# Mutating a helical minibinder against a DUF7884 domain

The starting design was a 75-residue, three-helix minibinder set against a DUF7884 domain-containing protein from Bacteria candidate phyla. Every structure and binding outcome here was computed, and nothing was measured.

Target sequence: MGISAQRAVPILRRLFGHLPSGVAFRLWDGAPVTLGAGAPACTVVLHRPETFSRLVRDPSPLNFAEAYVEGDIDIEGDLFAAMRLANSIEDLRVSFVDRVRILLALVRG

Starting binder: PTEEERKRAEFIFNRMNDLVKMFKENYKGKSKKEIQEALDFLDLLYDQAKDHPPGMQELIKRVKSVLEKLKEEAK

Predicted complex (target, then binder):
């Protein structure tokens, strides 16, 4: 039993909520989440909470590509927009406190 | 190999083909500079992919091949 979709929303908002371009997620309970400013460039479909946890812990283009190839996520729309989002997370200097809060949210599930 | 293993391998292969096509379509019409930046980044990912399943390095090689051709046609 992984993190609930409801608990994933605040994490996604922290990671993506400040971005100037829009992104959408469809979570494993079917819930849609739209983040960022403007119309979403793509929708990332997250089928399992375990996939979400893995990608948040190490958000890189390789991990996103592997998840897509393995069928753990689907991308509707511009795949490169999703990969640029992964790069944006990697380039973000998320504070130590925020990283700890995210990890605790993933563990508590 | 089992039928389930064969179907899994085919699925993965088709998804890799989809990714290569998506990279090709996204880079059609990009400048030489933009494509070169992607190629440089793919070189870094190739080294990192040593820690991933074996198909990931092959995927990167296929994307690089497509982008090299697009770069020759770009401005």
């Amino acid at each position: 039993m992984g993190i609930s979709a409801q608990r994933a929303v605040p994490i996604l908002r922290r990671l993506f909520g400040h971005l100037p371009s829009g992104v959408a997620f469809r979570l494993w309970d079917g819930a849609p989440v739209t983040l960022g400013a403007g119309a979403p460039a793509c929708t990332v479909v997250l089928h399992r909470p375990e996939t979400f946890s893995r990608l948040v812990r190490d958000p890189s283009p390789l991990n996103f590509a592997e998840a897509y190839v393995e069928g753990d996520i689907d991308i509707e729309g511009d795949l490169f927009a999703a990969m640029r989002l992964a790069n944006s997370i990697e380039d973000l200097r998320v504070s130590f406190v925020d990283r700890v809060r995210i990890l605790l949210a993933l563990v508590r599930g | 190999p089992t039928e389930e293993e064969r179907k899994r391998a085919e699925f993965i292969f088709n998804r890799m083909n989809d990714l290569v096509k998506m990279f090709k379509e996204n880079y059609k019409g990009k400048s030489k500079k933009e494509i070169q930046e992607a190629l440089d980044f793919l070189d870094l990912l190739y080294d990192q992919a040593k820690d991933h399943p074996p198909g990931m390095q092959e995927l990167i090689k296929r994307v690089k091949s497509v982008l090299e051709k697009l770069k020759e046609e770009a401005k």

The binder's first helix made most of the contacts, running from the target's E70, G71 and D74, across its Y68 and V69, to a hydrophobic patch at its L79, F80 and M83. The second helix, the following loop and the beginning of the third helix covered the target's P61, L62, A65 and E66. Each candidate mutated the binder and was compared with the working design, meaning the best one up to then.

## Helix 1 and the hydrophobic patch

With mutant L19→F, predicted target binding was preserved. The binder's leucine had rested against the target's A65, Y68 and L79, and phenylalanine kept all of these while also reaching M83. The site apparently had room for a ring but did not reward the added bulk, so leucine stayed.

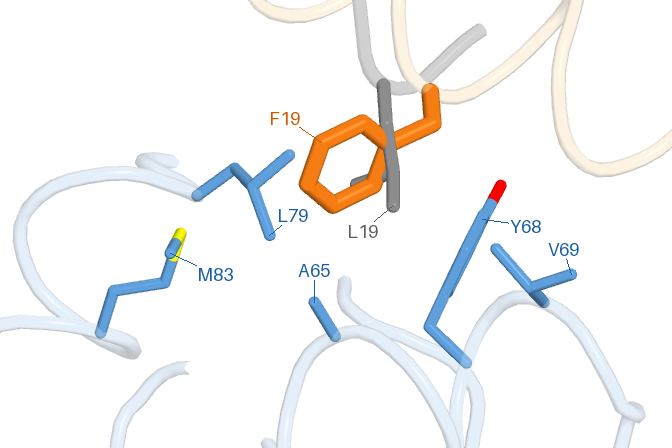
L19→F beside the target's A65, Y68, V69, L79 and M83, with the old side chain gray, the new one orange and target residues blue. The close-ups each come from a single predicted structure, whose polar contacts are dashed; the description keeps to bonds found in a majority of the models.

Swapped into the working design, F23→Y boosted predicted binding and was carried forward. Phenylalanine had touched the target's M83, whereas tyrosine held no consistent target contact. Elsewhere, the binder's M56 replaced its L45 against the target's L62. A hydroxyl can make a ring more comfortable at a partly exposed edge, but these contacts did not explain the gain.

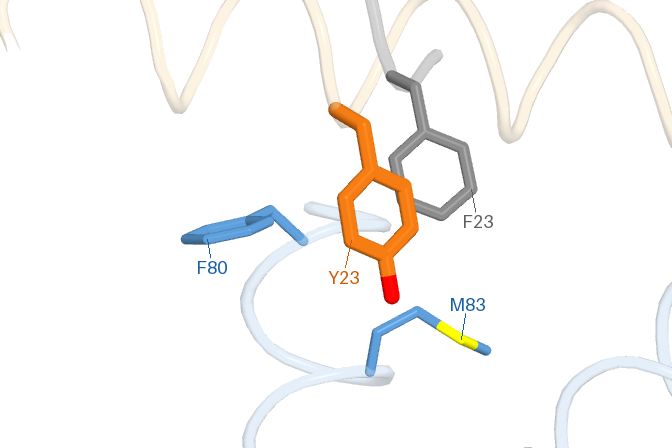
F23→Y with the target's F80 and M83.

## The glutamate edge and the facing loop

Against the target, the I12→R form was predicted to perform worse than the working design. Arginine kept isoleucine's contact with the target's V69 and added a salt bridge to its E70. Contacts shifted farther away too, with the binder's M22 leaving the target's F80 and its Y23 arriving there. An exposed ion pair competes with water, so it may have offered little in exchange for a compact hydrophobic side chain.

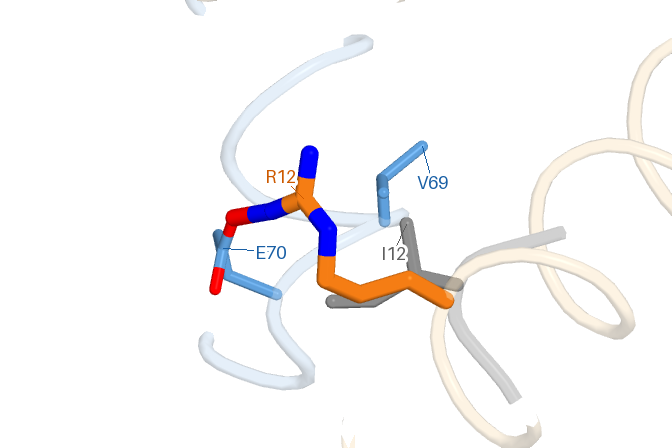
I12→R with the target's V69 and E70.

Introducing P54→G gave a decline in predicted binding. Neither residue made lasting contact with the target from this loop position, but the binder's L19 lost the target's L79 amid several small rearrangements. Glycine frees a backbone that proline restrains, so any effect was probably indirect.

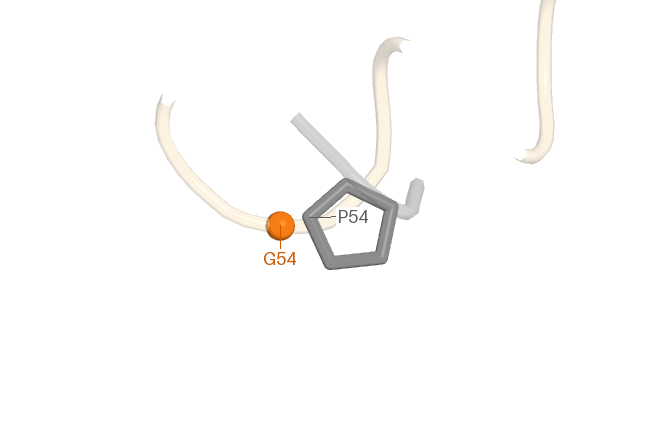
P54→G, with no target residue near enough to be drawn.

Mutant R8→K left modelled binding essentially unchanged. Lysine kept arginine's hydrogen bond to the backbone of the target's E70, though it no longer lay against that residue. Either long, positive donor seemed adequate, and arginine was retained.

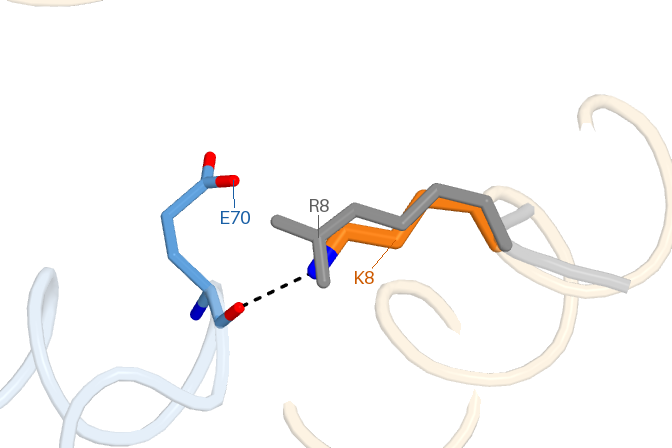
R8→K with the target's E70.

Placed in the working design, T2→S + N26→Q + P53→M impaired predicted binding. Binder position 2 stayed off the interface, and glutamine only grazed the target's F80 and its neighbours, where asparagine had sat against F80. Methionine extended proline's contact with the target's E66 to V69 and E70, and added a backbone hydrogen bond to E66. Weaker contact at F80 or a looser loop could have outweighed those additions, but the effects could not be separated.

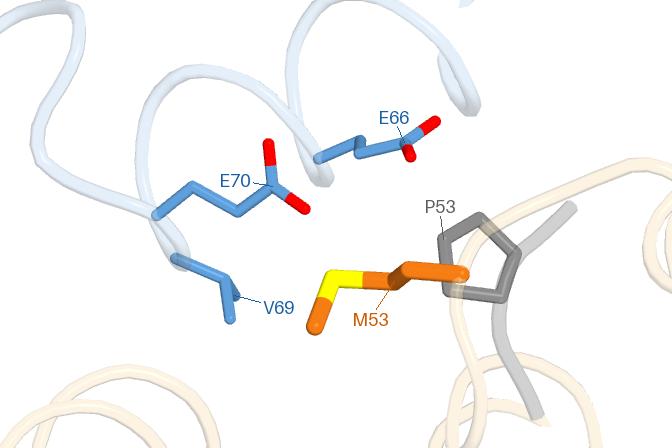
P53→M with the target's E66, V69 and E70.

The I12→M form fared worse than the working design in the prediction. Methionine still touched the target's V69 and also reached E70, while the binder's M22 again lost the target's F80. As with arginine, a longer and more flexible side chain brought extra contact without benefit, suggesting that isoleucine already covered V69 well enough.

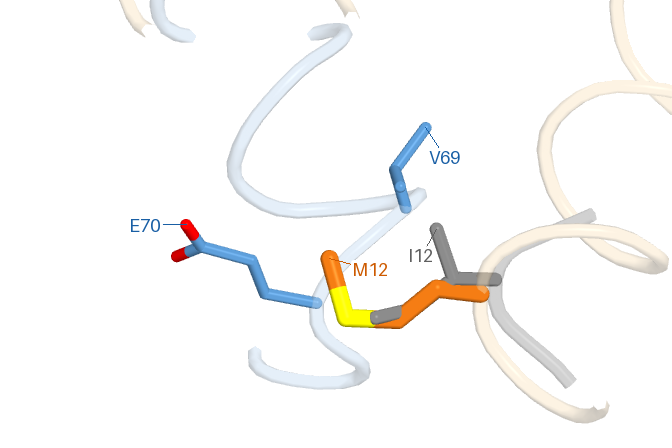
I12→M with the target's V69 and E70.

## Helix 1 along Y68 and F80

Introducing F11→Q + R15→K + L45→E lowered predicted binding. Glutamine only brushed the target's G71, which phenylalanine had covered. Lysine kept arginine's salt bridge to the target's D74 and hydrogen bond to the Y68 backbone, but lost the bond to the I73 backbone. Glutamate, replacing a lightly engaged leucine, hydrogen-bonded to the backbone of the target's L62 yet sat near its like-charged E90. Each mutation had a plausible cost, and none was tested alone.

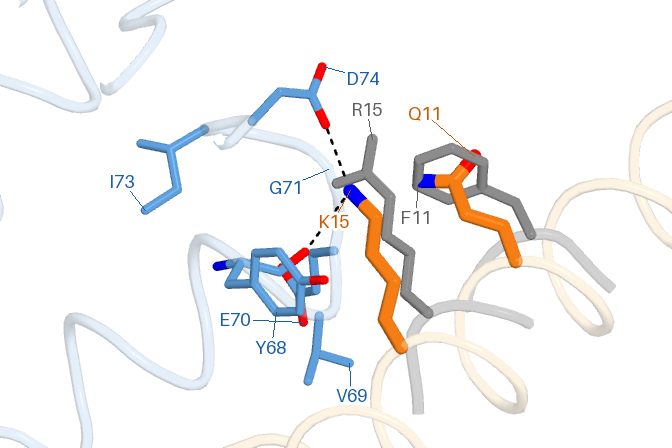
R15→K and F11→Q with the target's Y68, V69, E70, G71, I73 and D74.

In mutant M22→A + N26→H + P54→G, predicted binding was enhanced, and this became the working design. Methionine had spanned the target's L79, F80 and M83, while alanine touched only L79. Histidine took over asparagine's contact with the target's F80, and the binder's Y23 now settled against F80 as well. Glycine stayed clear of the target, and the binder's neighbouring P53 slipped off the target's E66.

Trimming position 22 may have let the binder's rings gather around F80. That is an inference about the combination, though. P54→G had been unfavorable alone, so it may have been either a passenger or helpful only in this company.

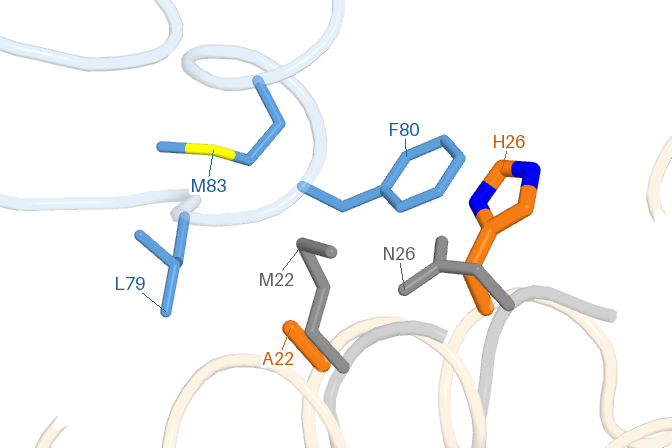
M22→A and N26→H with the target's L79, F80 and M83.

## Around E66, E70 and D74

Swapping in D51→G did not alter predicted binding. Neither residue engaged the target from this spot at the end of the binder's second helix, which probably explains why losing a charge mattered so little. Aspartate was kept.

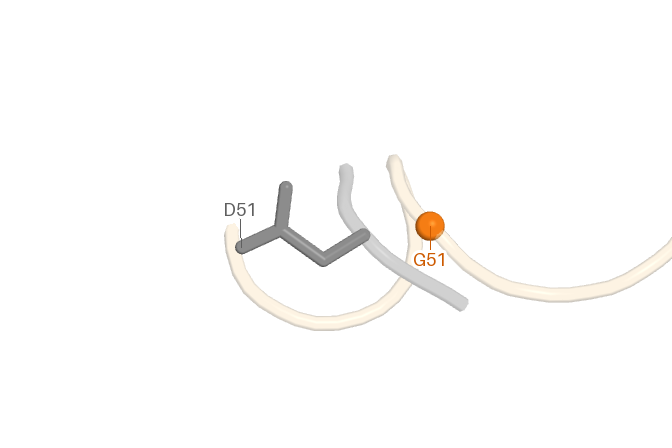
D51→G, with no target residue close enough to show.

The I12→R + P53→T + V63→M form was computed to perform on a par with the working design. Arginine again held the target's V69 and paired with E70. Threonine hydrogen-bonded to the target's E66, which proline had only skimmed, but the binder's H52 lost its own bond to that glutamate. Binder position 63 remained away from the target. The loop may simply have traded one donor for another, and the set was not adopted.

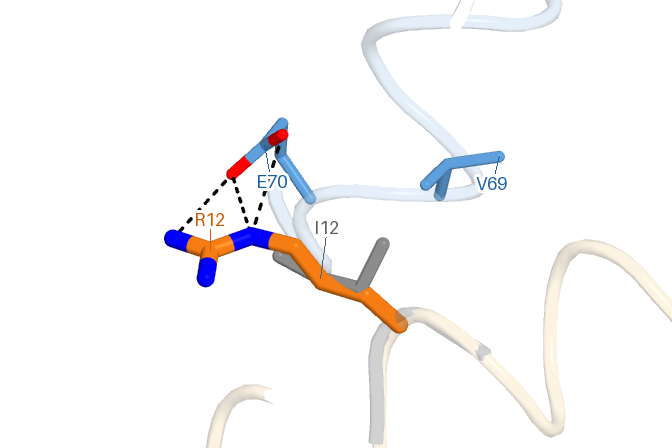
I12→R with the target's V69 and E70.

Introducing R15→I caused a large drop in predicted binding. Arginine had hydrogen-bonded to the backbones of the target's Y68 and I73, lain along Y68 and V69, and formed a salt bridge with D74. With isoleucine, the binder could not be placed reliably on the target at all. A short, branched hydrocarbon supplies neither the charge nor the donors, so this single mutation pointed to arginine as an anchor.

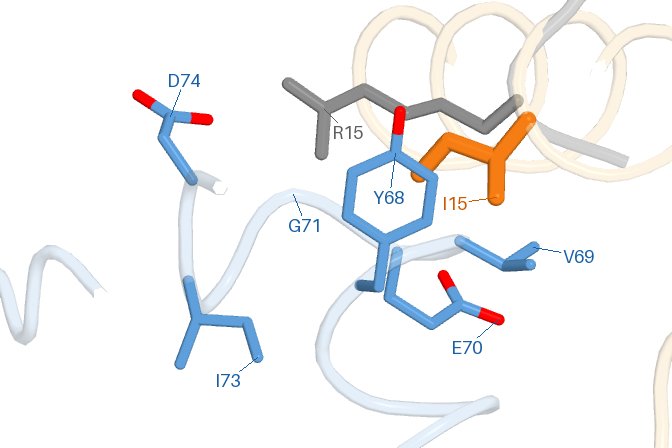
R15→I laid onto the earlier design's pose, with the target's Y68, V69, E70, G71, I73 and D74.

Mutant I12→R, now tried alone on the updated working design, preserved predicted binding and was not kept. As before, it retained the target's V69 and added a salt bridge to E70. The same mutation had been unfavorable earlier, so its cost apparently depended on the rest of the binder. In neither background did the salt bridge bring a gain.

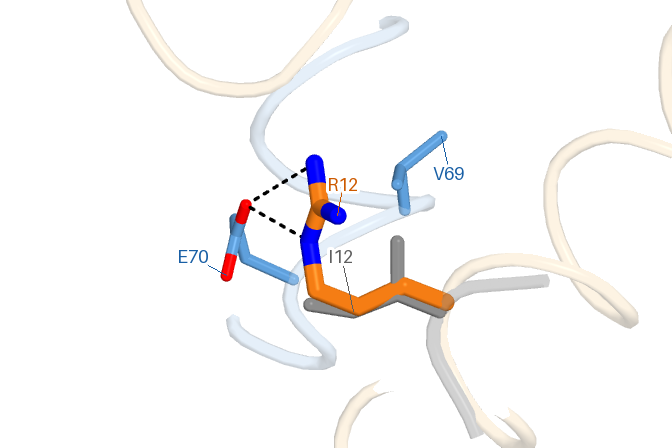
I12→R alone, with the target's V69 and E70.

## The middle of helix 1

Swapped into the working design, M16→K + D18→N + A22→M impaired modelled binding. Lysine still met the target's V69, but put a charge where methionine had offered a nonpolar surface. Asparagine kept aspartate's hydrogen bond to the target's Y68 but no longer lay against it. The restored methionine reached the target's F80 as well as L79. The result fitted a preference for a small residue at binder position 22, although either other mutation could have been responsible.

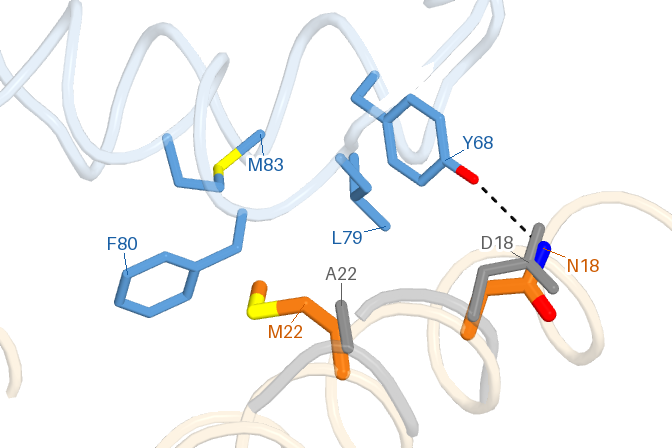
A22→M and D18→N with the target's Y68, L79, F80 and M83.

Against the target, R15→Y + L19→N + Y23→I was predicted to perform far worse than the working design. No trustworthy bound arrangement emerged, so the new contacts could not be read. The mutations removed the arginine paired with the target's D74, made the leucine against its A65, Y68, L79 and M83 polar, and took a ring away from its F80. Losing the arginine might have sufficed, given the isoleucine result, but the other mutations could have contributed.

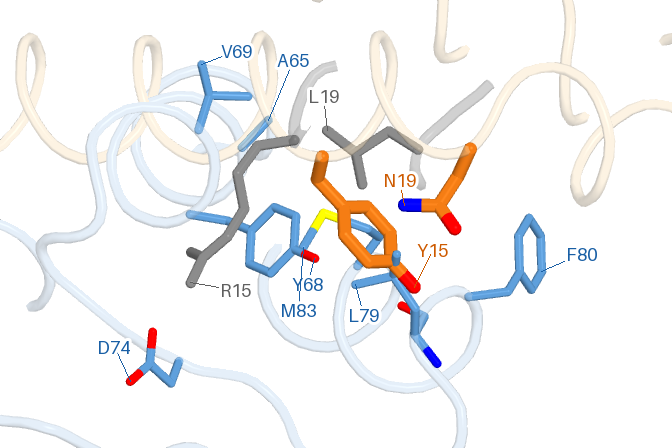
R15→Y and L19→N laid onto the earlier design's pose, with the target's A65, Y68, V69, D74, L79, F80 and M83.

## The helix 2 flank

Introducing F41→H produced no real shift in predicted binding. Phenylalanine had touched the target's P61 and N87, and histidine kept only N87. This flank seemed to tolerate a smaller, more polar ring, but phenylalanine stayed.

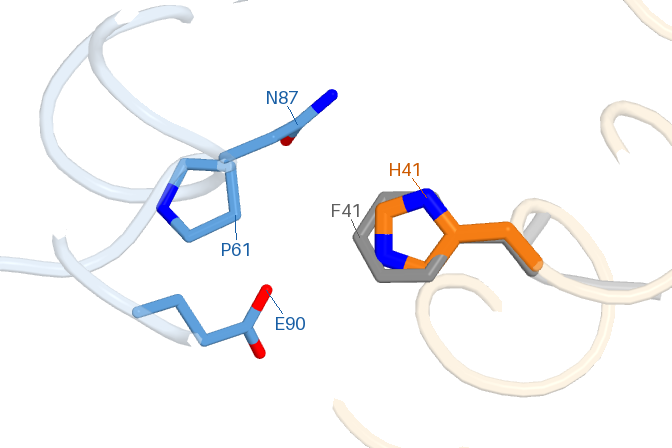
F41→H with the target's P61, N87 and E90.

With mutant Q48→K, computed binding was again preserved. Glutamine had made glancing contact with the target's L62, whereas lysine formed a salt bridge with its E90. The charges matched, but a peripheral pair probably gained little over being solvated, and the mutation was not carried forward.

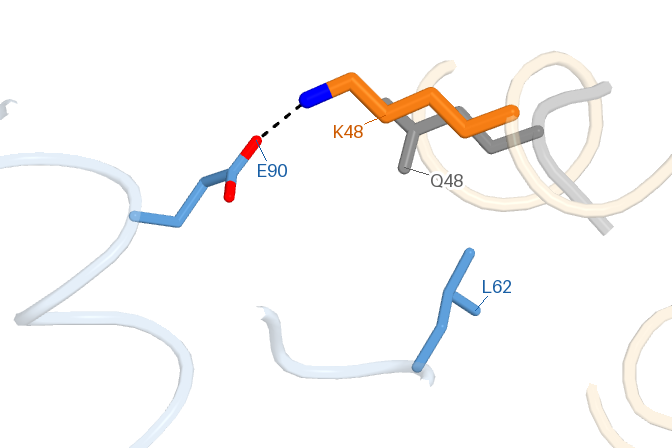
Q48→K with the target's L62 and E90.

## What the target wants

The best design overall carried M22→A + F23→Y + N26→H + P54→G. It was predicted to bind far better than the starting design, with a confidently modelled interface.

Final binder: PTEEERKRAEFIFNRMNDLVKAYKEHYKGKSKKEIQEALDFLDLLYDQAKDHPGGMQELIKRVKSVLEKLKEEAK

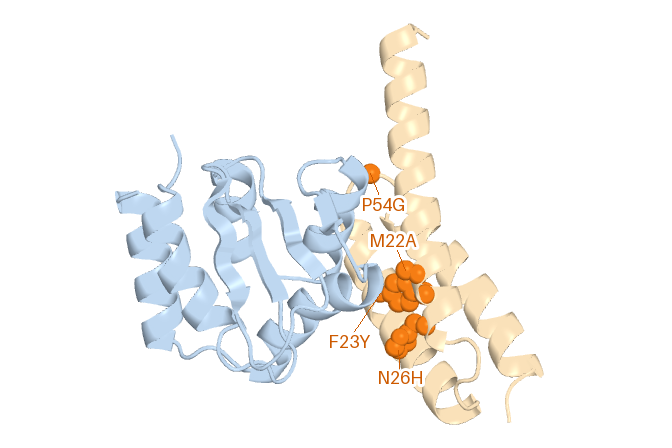
The whole final complex, with the target pale blue, the binder pale orange and the side chains that differ from the start as orange spheres.

The predictions favored, above all, arginine at binder position 15, where it could reach the target's D74 and the backbones of Y68 and I73 together. Around it, the binder's nonpolar F11, I12 and M16 covered the target's G71 and V69, and its D18 hydrogen-bonded to Y68. Binder position 19 suited leucine or phenylalanine, and position 8 accepted arginine or lysine.

At the target's L79 and F80, the favored arrangement was a small A22 beside the rings of Y23, H26 and Y27 on the binder, though only Y23 earned its place as a single mutation. On the other flank, the binder's F41, L45, A49 and M56 provided nonpolar cover along the target's P61, L62 and A65, while its H52 hydrogen-bonded to N63 and E66. Binder positions 41, 48 and 51 tolerated the substitutions tried.

The predictions argued most strongly against giving up the binder's R15. More tentatively, because the evidence came from combinations, they disfavored polar residues at binder positions 11, 16 and 19, and an acid at position 45 near the target's E90. Longer side chains at position 12 and extra salt bridges at the rim brought no predicted gain, so more contact was not in itself a sign of a better design.